Design review of a minibinder for an Asgard cupin domain protein

A threonine on a surface loop, offering both its side chain and its backbone for hydrogen bonding, is the most distinctive residue of this site. It belongs to a cupin domain-containing protein from the Asgard group, and the target sequence may be just one domain of that protein.

Target sequence: MFEKRIEDLPEMDFRGIREDVASKVFGCTLVPTMASGIKITLTRVEPQGEFSTHKDQYHHVLYFLSGHGVGWLDSDEYEVKAGRAVRIPAGTLHGYRNNSSETMTLLTINIPADEI

Starting binder, 69 residues: QEYEFPASLMSEKNREKYGPKVYERNMRILAARLEETDHPAVRARIERILEKAARGEDLTEEEFDYATQ

This is the structural model for those sequences.
């Protein structure tokens, strides 16, 4: 059920995610999976944390809110910085790393791929 | 054809919240991920979720959303 909420980021519950391919990457669900299939997560990456190369069966939009690091889409590499948006089609190999001493934060939007 | 996770196995509560399309997609993602990972704790978590689904039990929001971490 989609209910009204007003929350502060420091009070949100962050948990480790994708422990098989990520280290020091934490997520807190803002919008749990809707009937449309959309899910929205706040993601926090501690210093030296990494979401290693992987692919998913969903599209992602990443919007970086703060921090620094490096990210990649297949062979394309980019710098992580506040205000950078990244569109990742389903099936694209991707990852990112916080190579700084500050926490990296980003919004992650999962959008169902409409194949089949 | 081998058995799949058809909507007929979905609990009534999960059916009302997600619908058959999103439910089957998330279960398919979990099944595929199970084939890809050798991480013991992640495998155990996925197996437990898929076992609950196969029994027609209600998946919690956290269990259902595990597919899209």
């Amino acid at each position: 059920m989609f209910e009204k909420r007003i929350e502060d980021l420091p009070e949100m519950d962050f948990r480790g995610i994708r422990e098989d391919v990520a280290s020091k990457v934490f997520g807190c669900t803002l919008v749990p999976t809707m009937a449309s299939g959309i899910k929205i997560t706040l993601t926090r990456v501690e210093p030296q944390g990494e979401f290693s190369t992987h692919k998913d069966q969903y599209h992602h939009v990443l919007y970086f809110l703060s921090g620094h690091g490096v990210g990649w889409l297949d062979s394309d590499e980019y710098e992580v910085k506040a205000g950078r948006a990244v569109r990742i089609p389903a099936g694209t190999l991707h990852g990112y790393r916080n190579n700084s001493s500050e926490t990296m934060t980003l919004l992650t939007i999962n959008i169902p791929a409409d194949e089949i | 054809q081998e058995y799949e996770f058809p909507a007929s196995l979905m609990s009534e509560k999960n059916r009302e919240k997600y619908g058959p399309k999103v439910y089957e997609r998330n279960m398919r993602i979990l099944a595929a991920r199970l084939e890809e990972t050798d991480h013991p704790a992640v495998r155990a978590r996925i197996e437990r979720i898929l076992e609950k689904a196969a029994r027609g039990e209600d998946l919690t929001e956290e269990e259902f959303d595990y597919a899209t971490q």

All structures and effects on binding described here are computed, and none has been tested experimentally.

The threonine is the target's Thr33, met at the start by binder Tyr18 from helix 1 and Phe64 and Asp65 from helix 4. Binder helix 2 runs past the target's Gly37, Pro112, Gln57 and Tyr58, and the loop that follows reaches the target's Asp20. Each variant makes edits to the best binder so far, called the reference.

When Asp65→Leu + Thr68→Asp is modeled, the complex is destabilized. In the reference, these helix 4 residues hydrogen bond to the target's Thr33, Lys39 and Asn110. Leucine cannot make side-chain hydrogen bonds, which may contribute, but the variant cannot be placed reliably on the target, so its contacts are unknown. The starting design remains the reference.

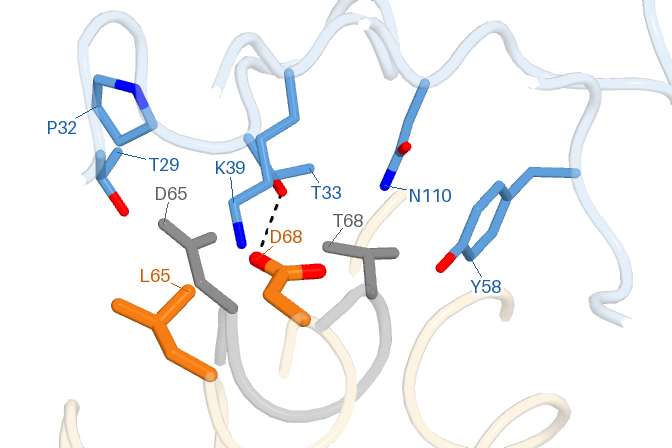
Asp65→Leu + Thr68→Asp near target Thr33, Lys39 and Asn110, with old side chains gray, new ones orange and target residues blue. The close-ups each come from a single predicted structure, whose polar contacts are dashed; the discussion ignores those that don't recur across predictions.

Predicted binding after Pro20→Val + Ala32→Ile is stronger. Both edits lie in helix 2. Binder Ala32 only grazes the target's Gln57, whereas the larger isoleucine rests against it, and binder Arg28 gains contact with the target's Ile116. Position 20 has no lasting contact either way, though replacing proline may steady the helix. Either edit could be responsible, and both enter the reference.

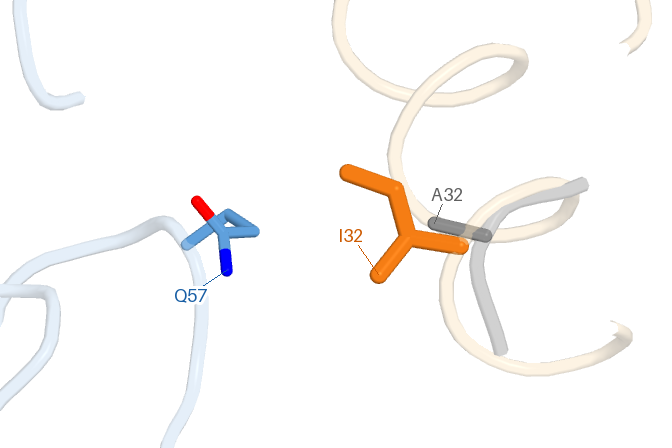
Ala32→Ile beside the target's Gln57.

The variant bearing Val22→Leu + Thr37→Ile + Ala67→Glu is expected to stick far less well than the reference and is dropped. Beforehand, binder Val22 lies against target Gly37, binder Thr37 hydrogen bonds to target Asp20, and binder Ala67 brushes target Tyr58. The variant has no dependable modeled placement, so crowding by leucine, the missing hydroxyl and the added charge all remain possible causes.

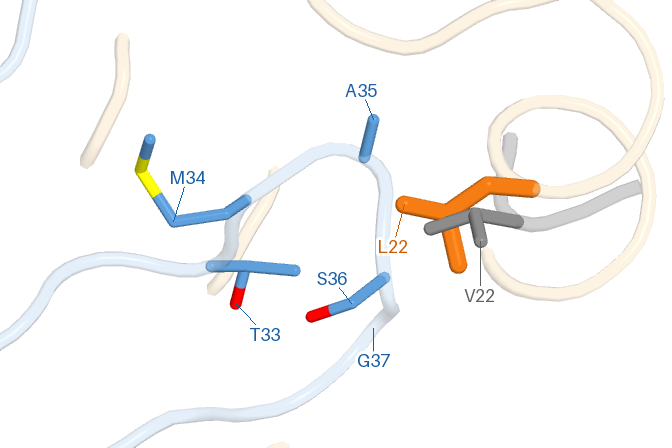
Val22→Leu beside the target stretch from Thr33 to Gly37.

Modeling Arg33→Gln + His39→Arg greatly destabilizes the complex, and neither edit is kept. Glutamine in helix 2 removes a positive charge near the target's Arg18 but gives up most of that contact. The new loop arginine stays against target Asp20 and bonds to the backbone of target Glu19. Meanwhile binder Thr37, Ile29 and Asp65 lose interactions with target Asp20, Gln57 and Pro32 respectively, suggesting a wider disturbance that outweighs the local gains.

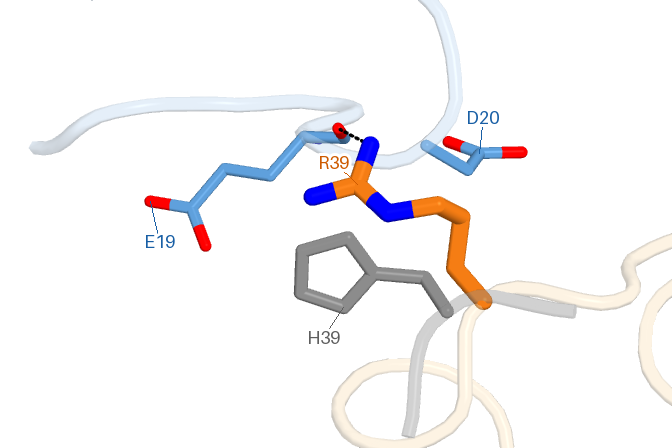
His39→Arg with the target's Glu19 and Asp20.

Computed binding after Met10→Val + Lys17→Gly + Asp65→Glu is about the same, so the reference stands. Binder positions 10, in a loop, and 17, in helix 1, have little or no contact with the target. Glutamate at 65 preserves the hydrogen bonds to target Thr33 and adds a salt bridge to target Lys39, while other contacts come and go. A longer acid appears to be tolerated here.

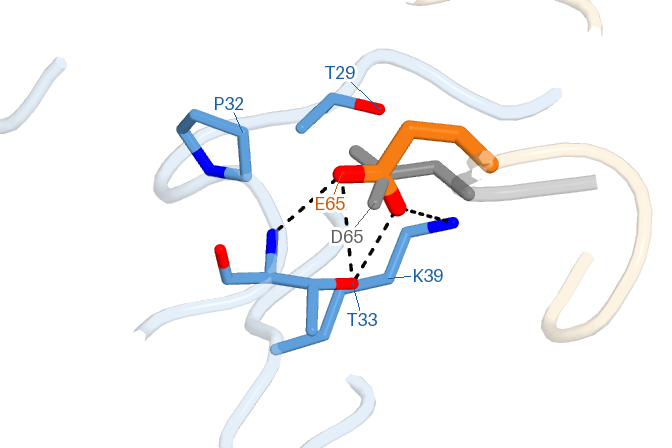
Asp65→Glu among target Thr29, Pro32, Thr33 and Lys39.

The binder bearing Tyr18→Phe is predicted to hold the target less well than the reference. The edit removes only a hydroxyl, yet the ring no longer settles on the target's Thr33. Binder Asp65 also loses its contact with target Pro32 and its bond to the target's Thr33 backbone. The hydroxyl may help seat helix 1 beside this partly polar loop, and tyrosine stays.

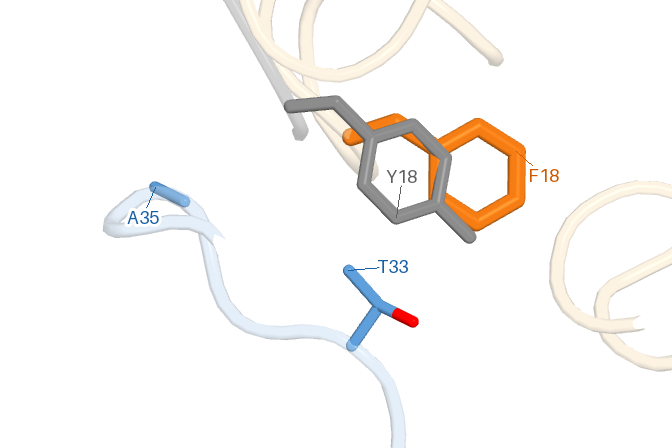
Tyr18→Phe near the target's Thr33 and Ala35.

When Arg25→Gln + Ile32→Gln + Glu61→Gln is modeled, the complex is essentially unaffected. In helix 2, binder Gln25 only skims target Pro112, where arginine makes fuller contact, and binder Gln32 still lies against target Gln57. In helix 4, binder Gln61 stays on target Pro32 and adds a bond to the target's Thr33 backbone. These positions seem tolerant, although gains and losses may cancel. The reference is unchanged.

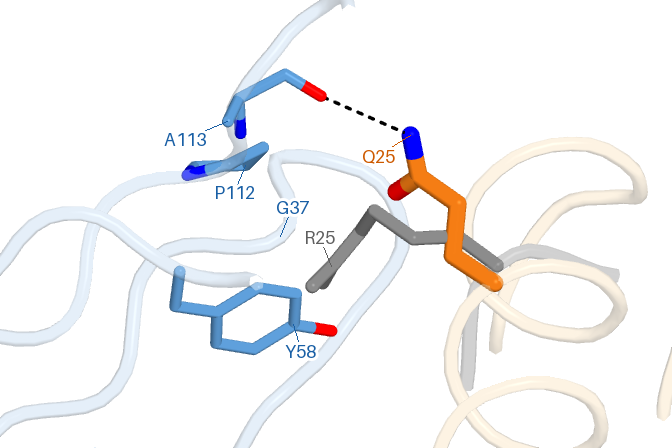
Arg25→Gln with target Gly37, Tyr58, Pro112 and Ala113.

Predicted binding after Val22→Gly + Arg25→Met + Ala67→Val is much weaker, and the edits are discarded. Glycine gives up valine's contact with the target's Gly37, which methionine now reaches along with target Pro112. Binder position 67 still makes only glancing contact with target Tyr58. Glycine could leave a gap and loosen helix 2, but its effect cannot be separated from the others.

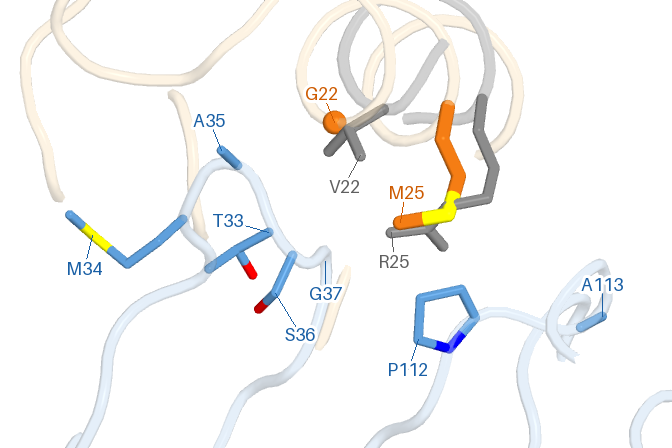
Val22→Gly + Arg25→Met near target Met34, Ala35, Gly37 and Pro112.

The binder bearing Val22→Thr is expected to stick better than the reference. Valine rests against the target's Gly37, while threonine instead hydrogen bonds to the backbone of the target's Ala35. The two side chains have nearly the same size and branching, so the likely benefit is a polar partner for the loop backbone with no added bulk. This variant becomes the reference.

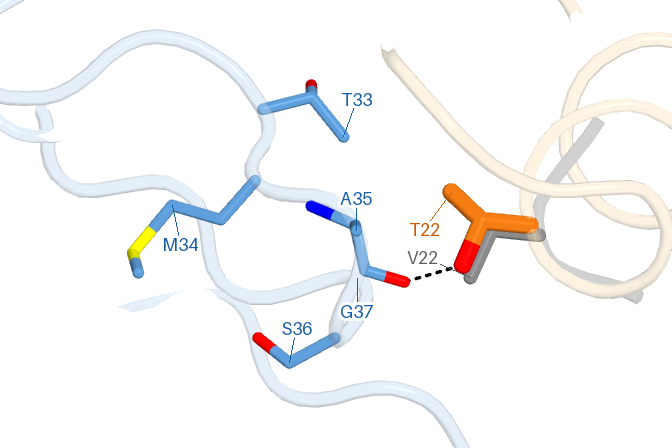
Val22→Thr beside target Thr33, Met34, Ala35, Ser36 and Gly37.

With Thr37→Arg, the modeled complex is strongly destabilized. The binder's loop threonine hydrogen bonds to the target's Asp20. Arginine forms a salt bridge there instead, but it also brings positive charge close to the target's Arg18, and binder Tyr18 loses contact with target Thr33. Repulsion and bulk probably cost more than the salt bridge returns, and threonine is retained.

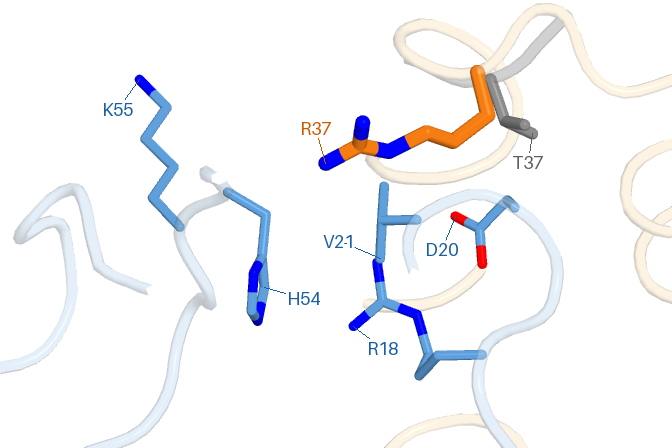
Thr37→Arg with target Arg18, Asp20 and Lys55.

Computed binding after Glu16→Lys + Glu24→Leu is about the same. These positions, in helices 1 and 2, have no sustained contact with the target before or after. A salt bridge appears between binder Arg25 and target Asp114 without evident benefit, and the reference stays as it is.

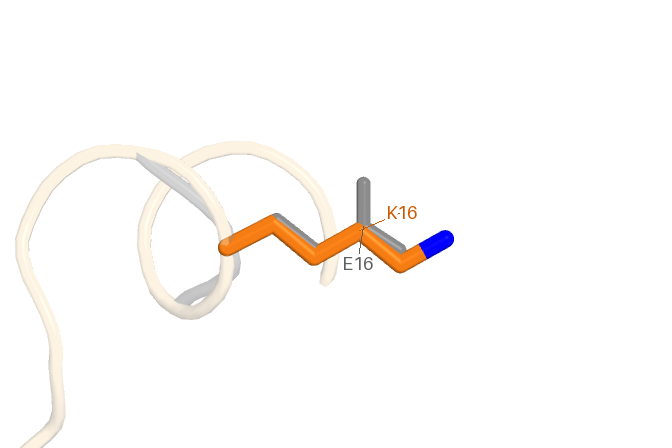
Glu16→Lys, with no target residue near enough to be drawn.

The variant bearing Glu16→Lys + Glu24→Leu + Ala31→Gln is predicted to hold the target better than the reference. It differs from the preceding variant only by glutamine at 31 in helix 2, which points to that edit, at least in this combination. None of the three residues engages the target consistently, so the contacts do not explain the gain. All three edits are carried forward.

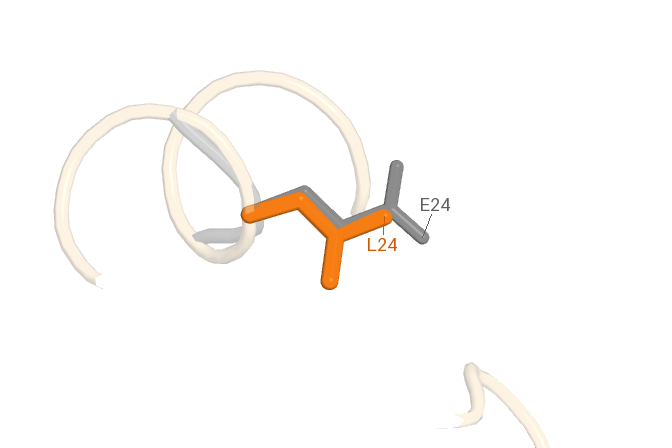
Glu24→Leu, with no target residue close enough to appear.

When Tyr18→Phe + Asp65→Tyr is modeled, the complex is greatly destabilized, and the pair is set aside. Phenylalanine again leaves the target's Thr33. Tyrosine at 65 lies against target Pro32 and Thr33 but makes none of aspartate's hydrogen bonds, and the backbone of binder Thr68 loses its bond to target Lys39. A ring seems a poor substitute for the acid, though Tyr18→Phe is already unfavorable alone.

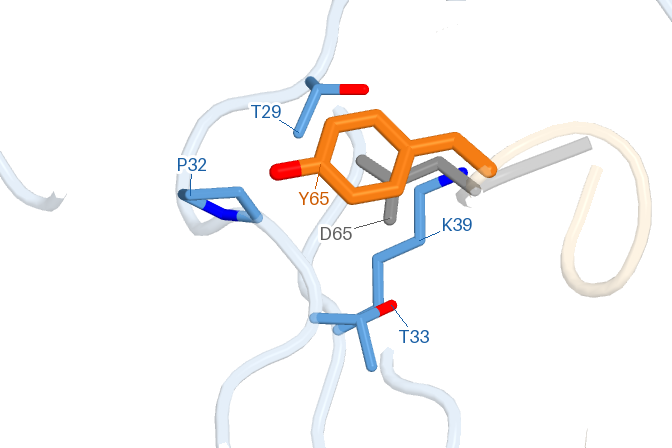
Asp65→Tyr among target Thr29, Pro32, Thr33 and Lys39.

Predicted binding after Thr22→Lys is much weaker. Lysine leans on the target's Met34 and forfeits the hydrogen bond to the target's Ala35 backbone. Binder Arg25 and Glu61 lose contact with target Ile116 and Pro32 respectively, and new salt bridges elsewhere do not compensate. The long side chain probably shifts how the binder sits, and the edit is not kept.

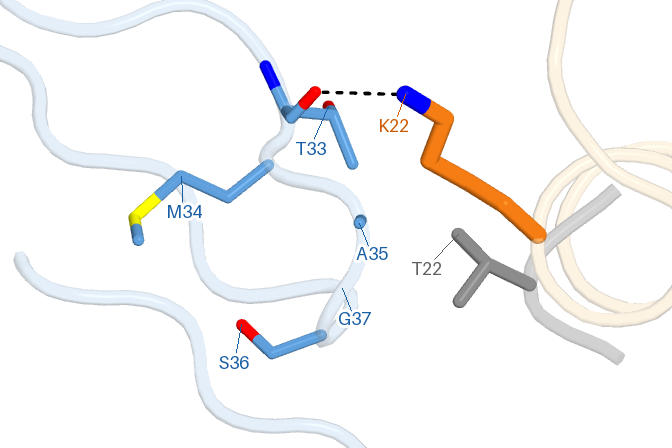
Thr22→Lys beside the target stretch from Thr33 to Gly37.

The binder bearing Thr22→Arg is expected to stick far less well than the reference. Arginine spreads across target Thr33, Met34 and Ala35, bonding to the backbone of the first instead of the last. However, binder Glu61 and Phe64 come away from target Pro32 and Thr33. As with lysine, extra length at 22 appears to disturb helix 4, and the reference keeps threonine.

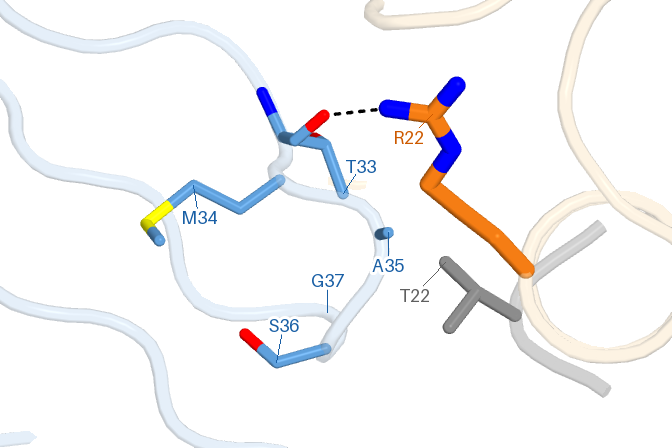
Thr22→Arg near target Thr33, Met34 and Ala35.

Modeling Val42→Ala + Glu62→His + Thr68→Glu destabilizes the complex. Alanine in helix 3 still touches the target's Asp20, but histidine in helix 4 loses glutamate's salt bridge to target Arg15. Glutamate at 68 gains a hydrogen bond to target Asn110 while surrendering threonine's bonds to target Lys39. The lost polar pairings are plausible causes, though no single edit is isolated, and none is adopted.

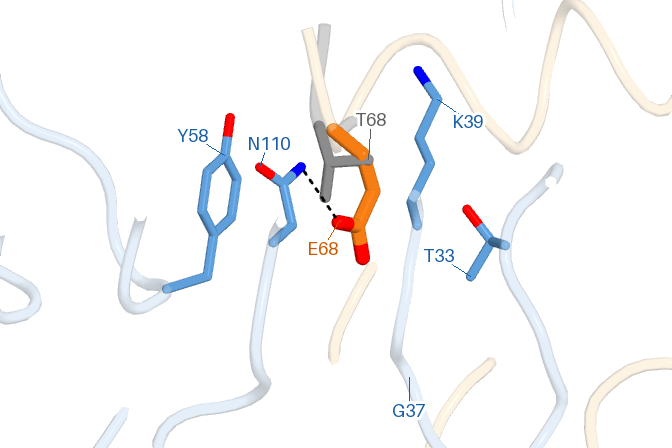
Thr68→Glu with target Lys39, Tyr58 and Asn110.

Computed binding after Lys21→Arg + Phe64→Glu is much weaker, leaving the reference in place. Position 21 in helix 2 stays positive and has no regular contact with the target in either form. Binder Phe64 covers the target's Thr33, a contact that glutamate fails to hold. Exchanging that ring for a charge is the likelier cause, although the edits are only tested together.

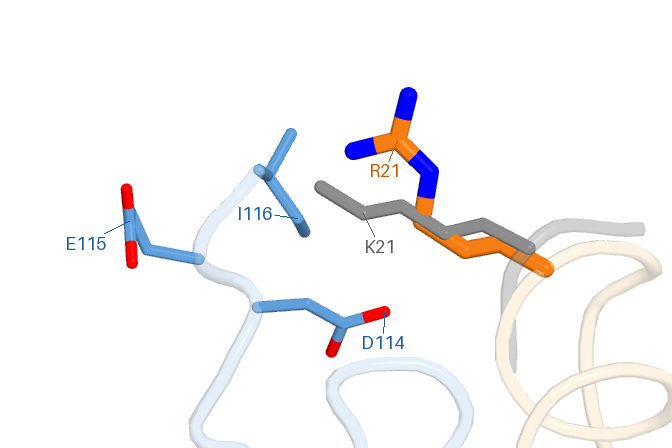
Lys21→Arg near target Asp114, Glu115 and Ile116.

The binder bearing Arg33→Lys is predicted to stick about as well as the reference. Lysine no longer rests on the target's Arg18, though the two positive charges remain close, and it hydrogen bonds to target Tyr58. Binder Thr37 loses its bond to target Asp20. These changes may offset one another, and arginine stays.

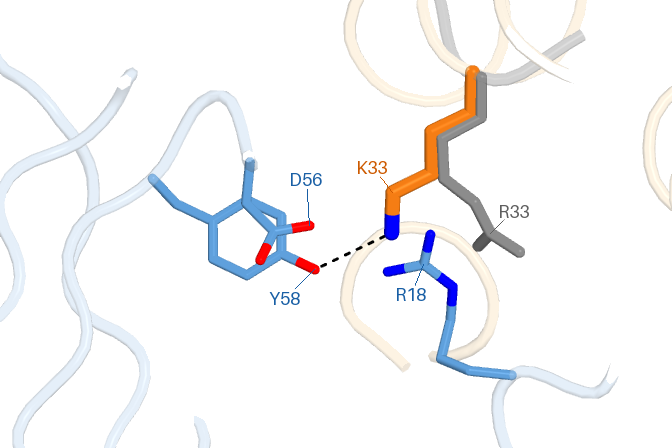
Arg33→Lys with target Arg18, Asp56 and Tyr58.

The best design overall carries Glu16→Lys + Pro20→Val + Val22→Thr + Glu24→Leu + Ala31→Gln + Ala32→Ile. Its predicted binding is far better than that of the starting design, and its interface is modeled with confidence.

Final sequence: QEYEFPASLMSEKNRKKYGVKTYLRNMRILQIRLEETDHPAVRARIERILEKAARGEDLTEEEFDYATQ

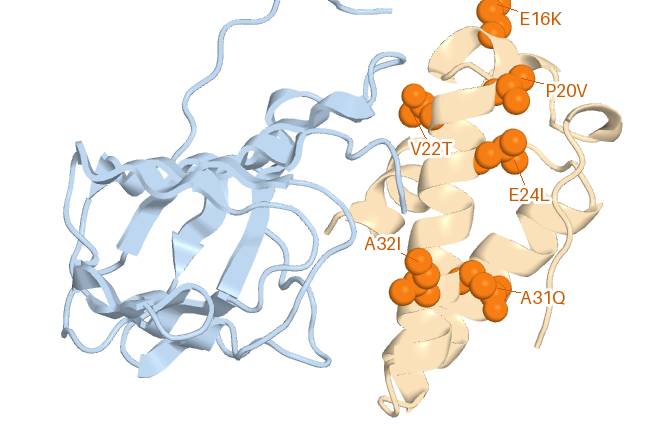
The whole final complex, with the target pale blue, the binder pale orange and side chains that differ from the start as orange spheres.

The predictions favor a binder that fits closely around the target loop from Pro32 to Ala35. The clearest preferences, each supported by single edits, are tyrosine over phenylalanine at binder position 18 and a compact hydrogen-bonding threonine at 22. Combined edits suggest keeping an aromatic ring at binder position 64 against target Thr33, an acid at 65 between target Thr33 and Lys39, threonine at 68 by target Lys39, and perhaps an acid at 62 for target Arg15.

Elsewhere, the models favor threonine over arginine at binder position 37, where the target's Asp20 has Arg18 as a neighbor. Binder position 33 accepts arginine or lysine, and positions 25, 32 and 61 tolerate glutamine when changed together. Positions outside the interface, such as 31, also deserve attention. The predictions argue against long basic side chains at 22 or 37 and, less directly, against leucine or tyrosine at 65 and an acid at 64. A new salt bridge is not enough to improve predicted binding, so it should be weighed against the contacts it displaces.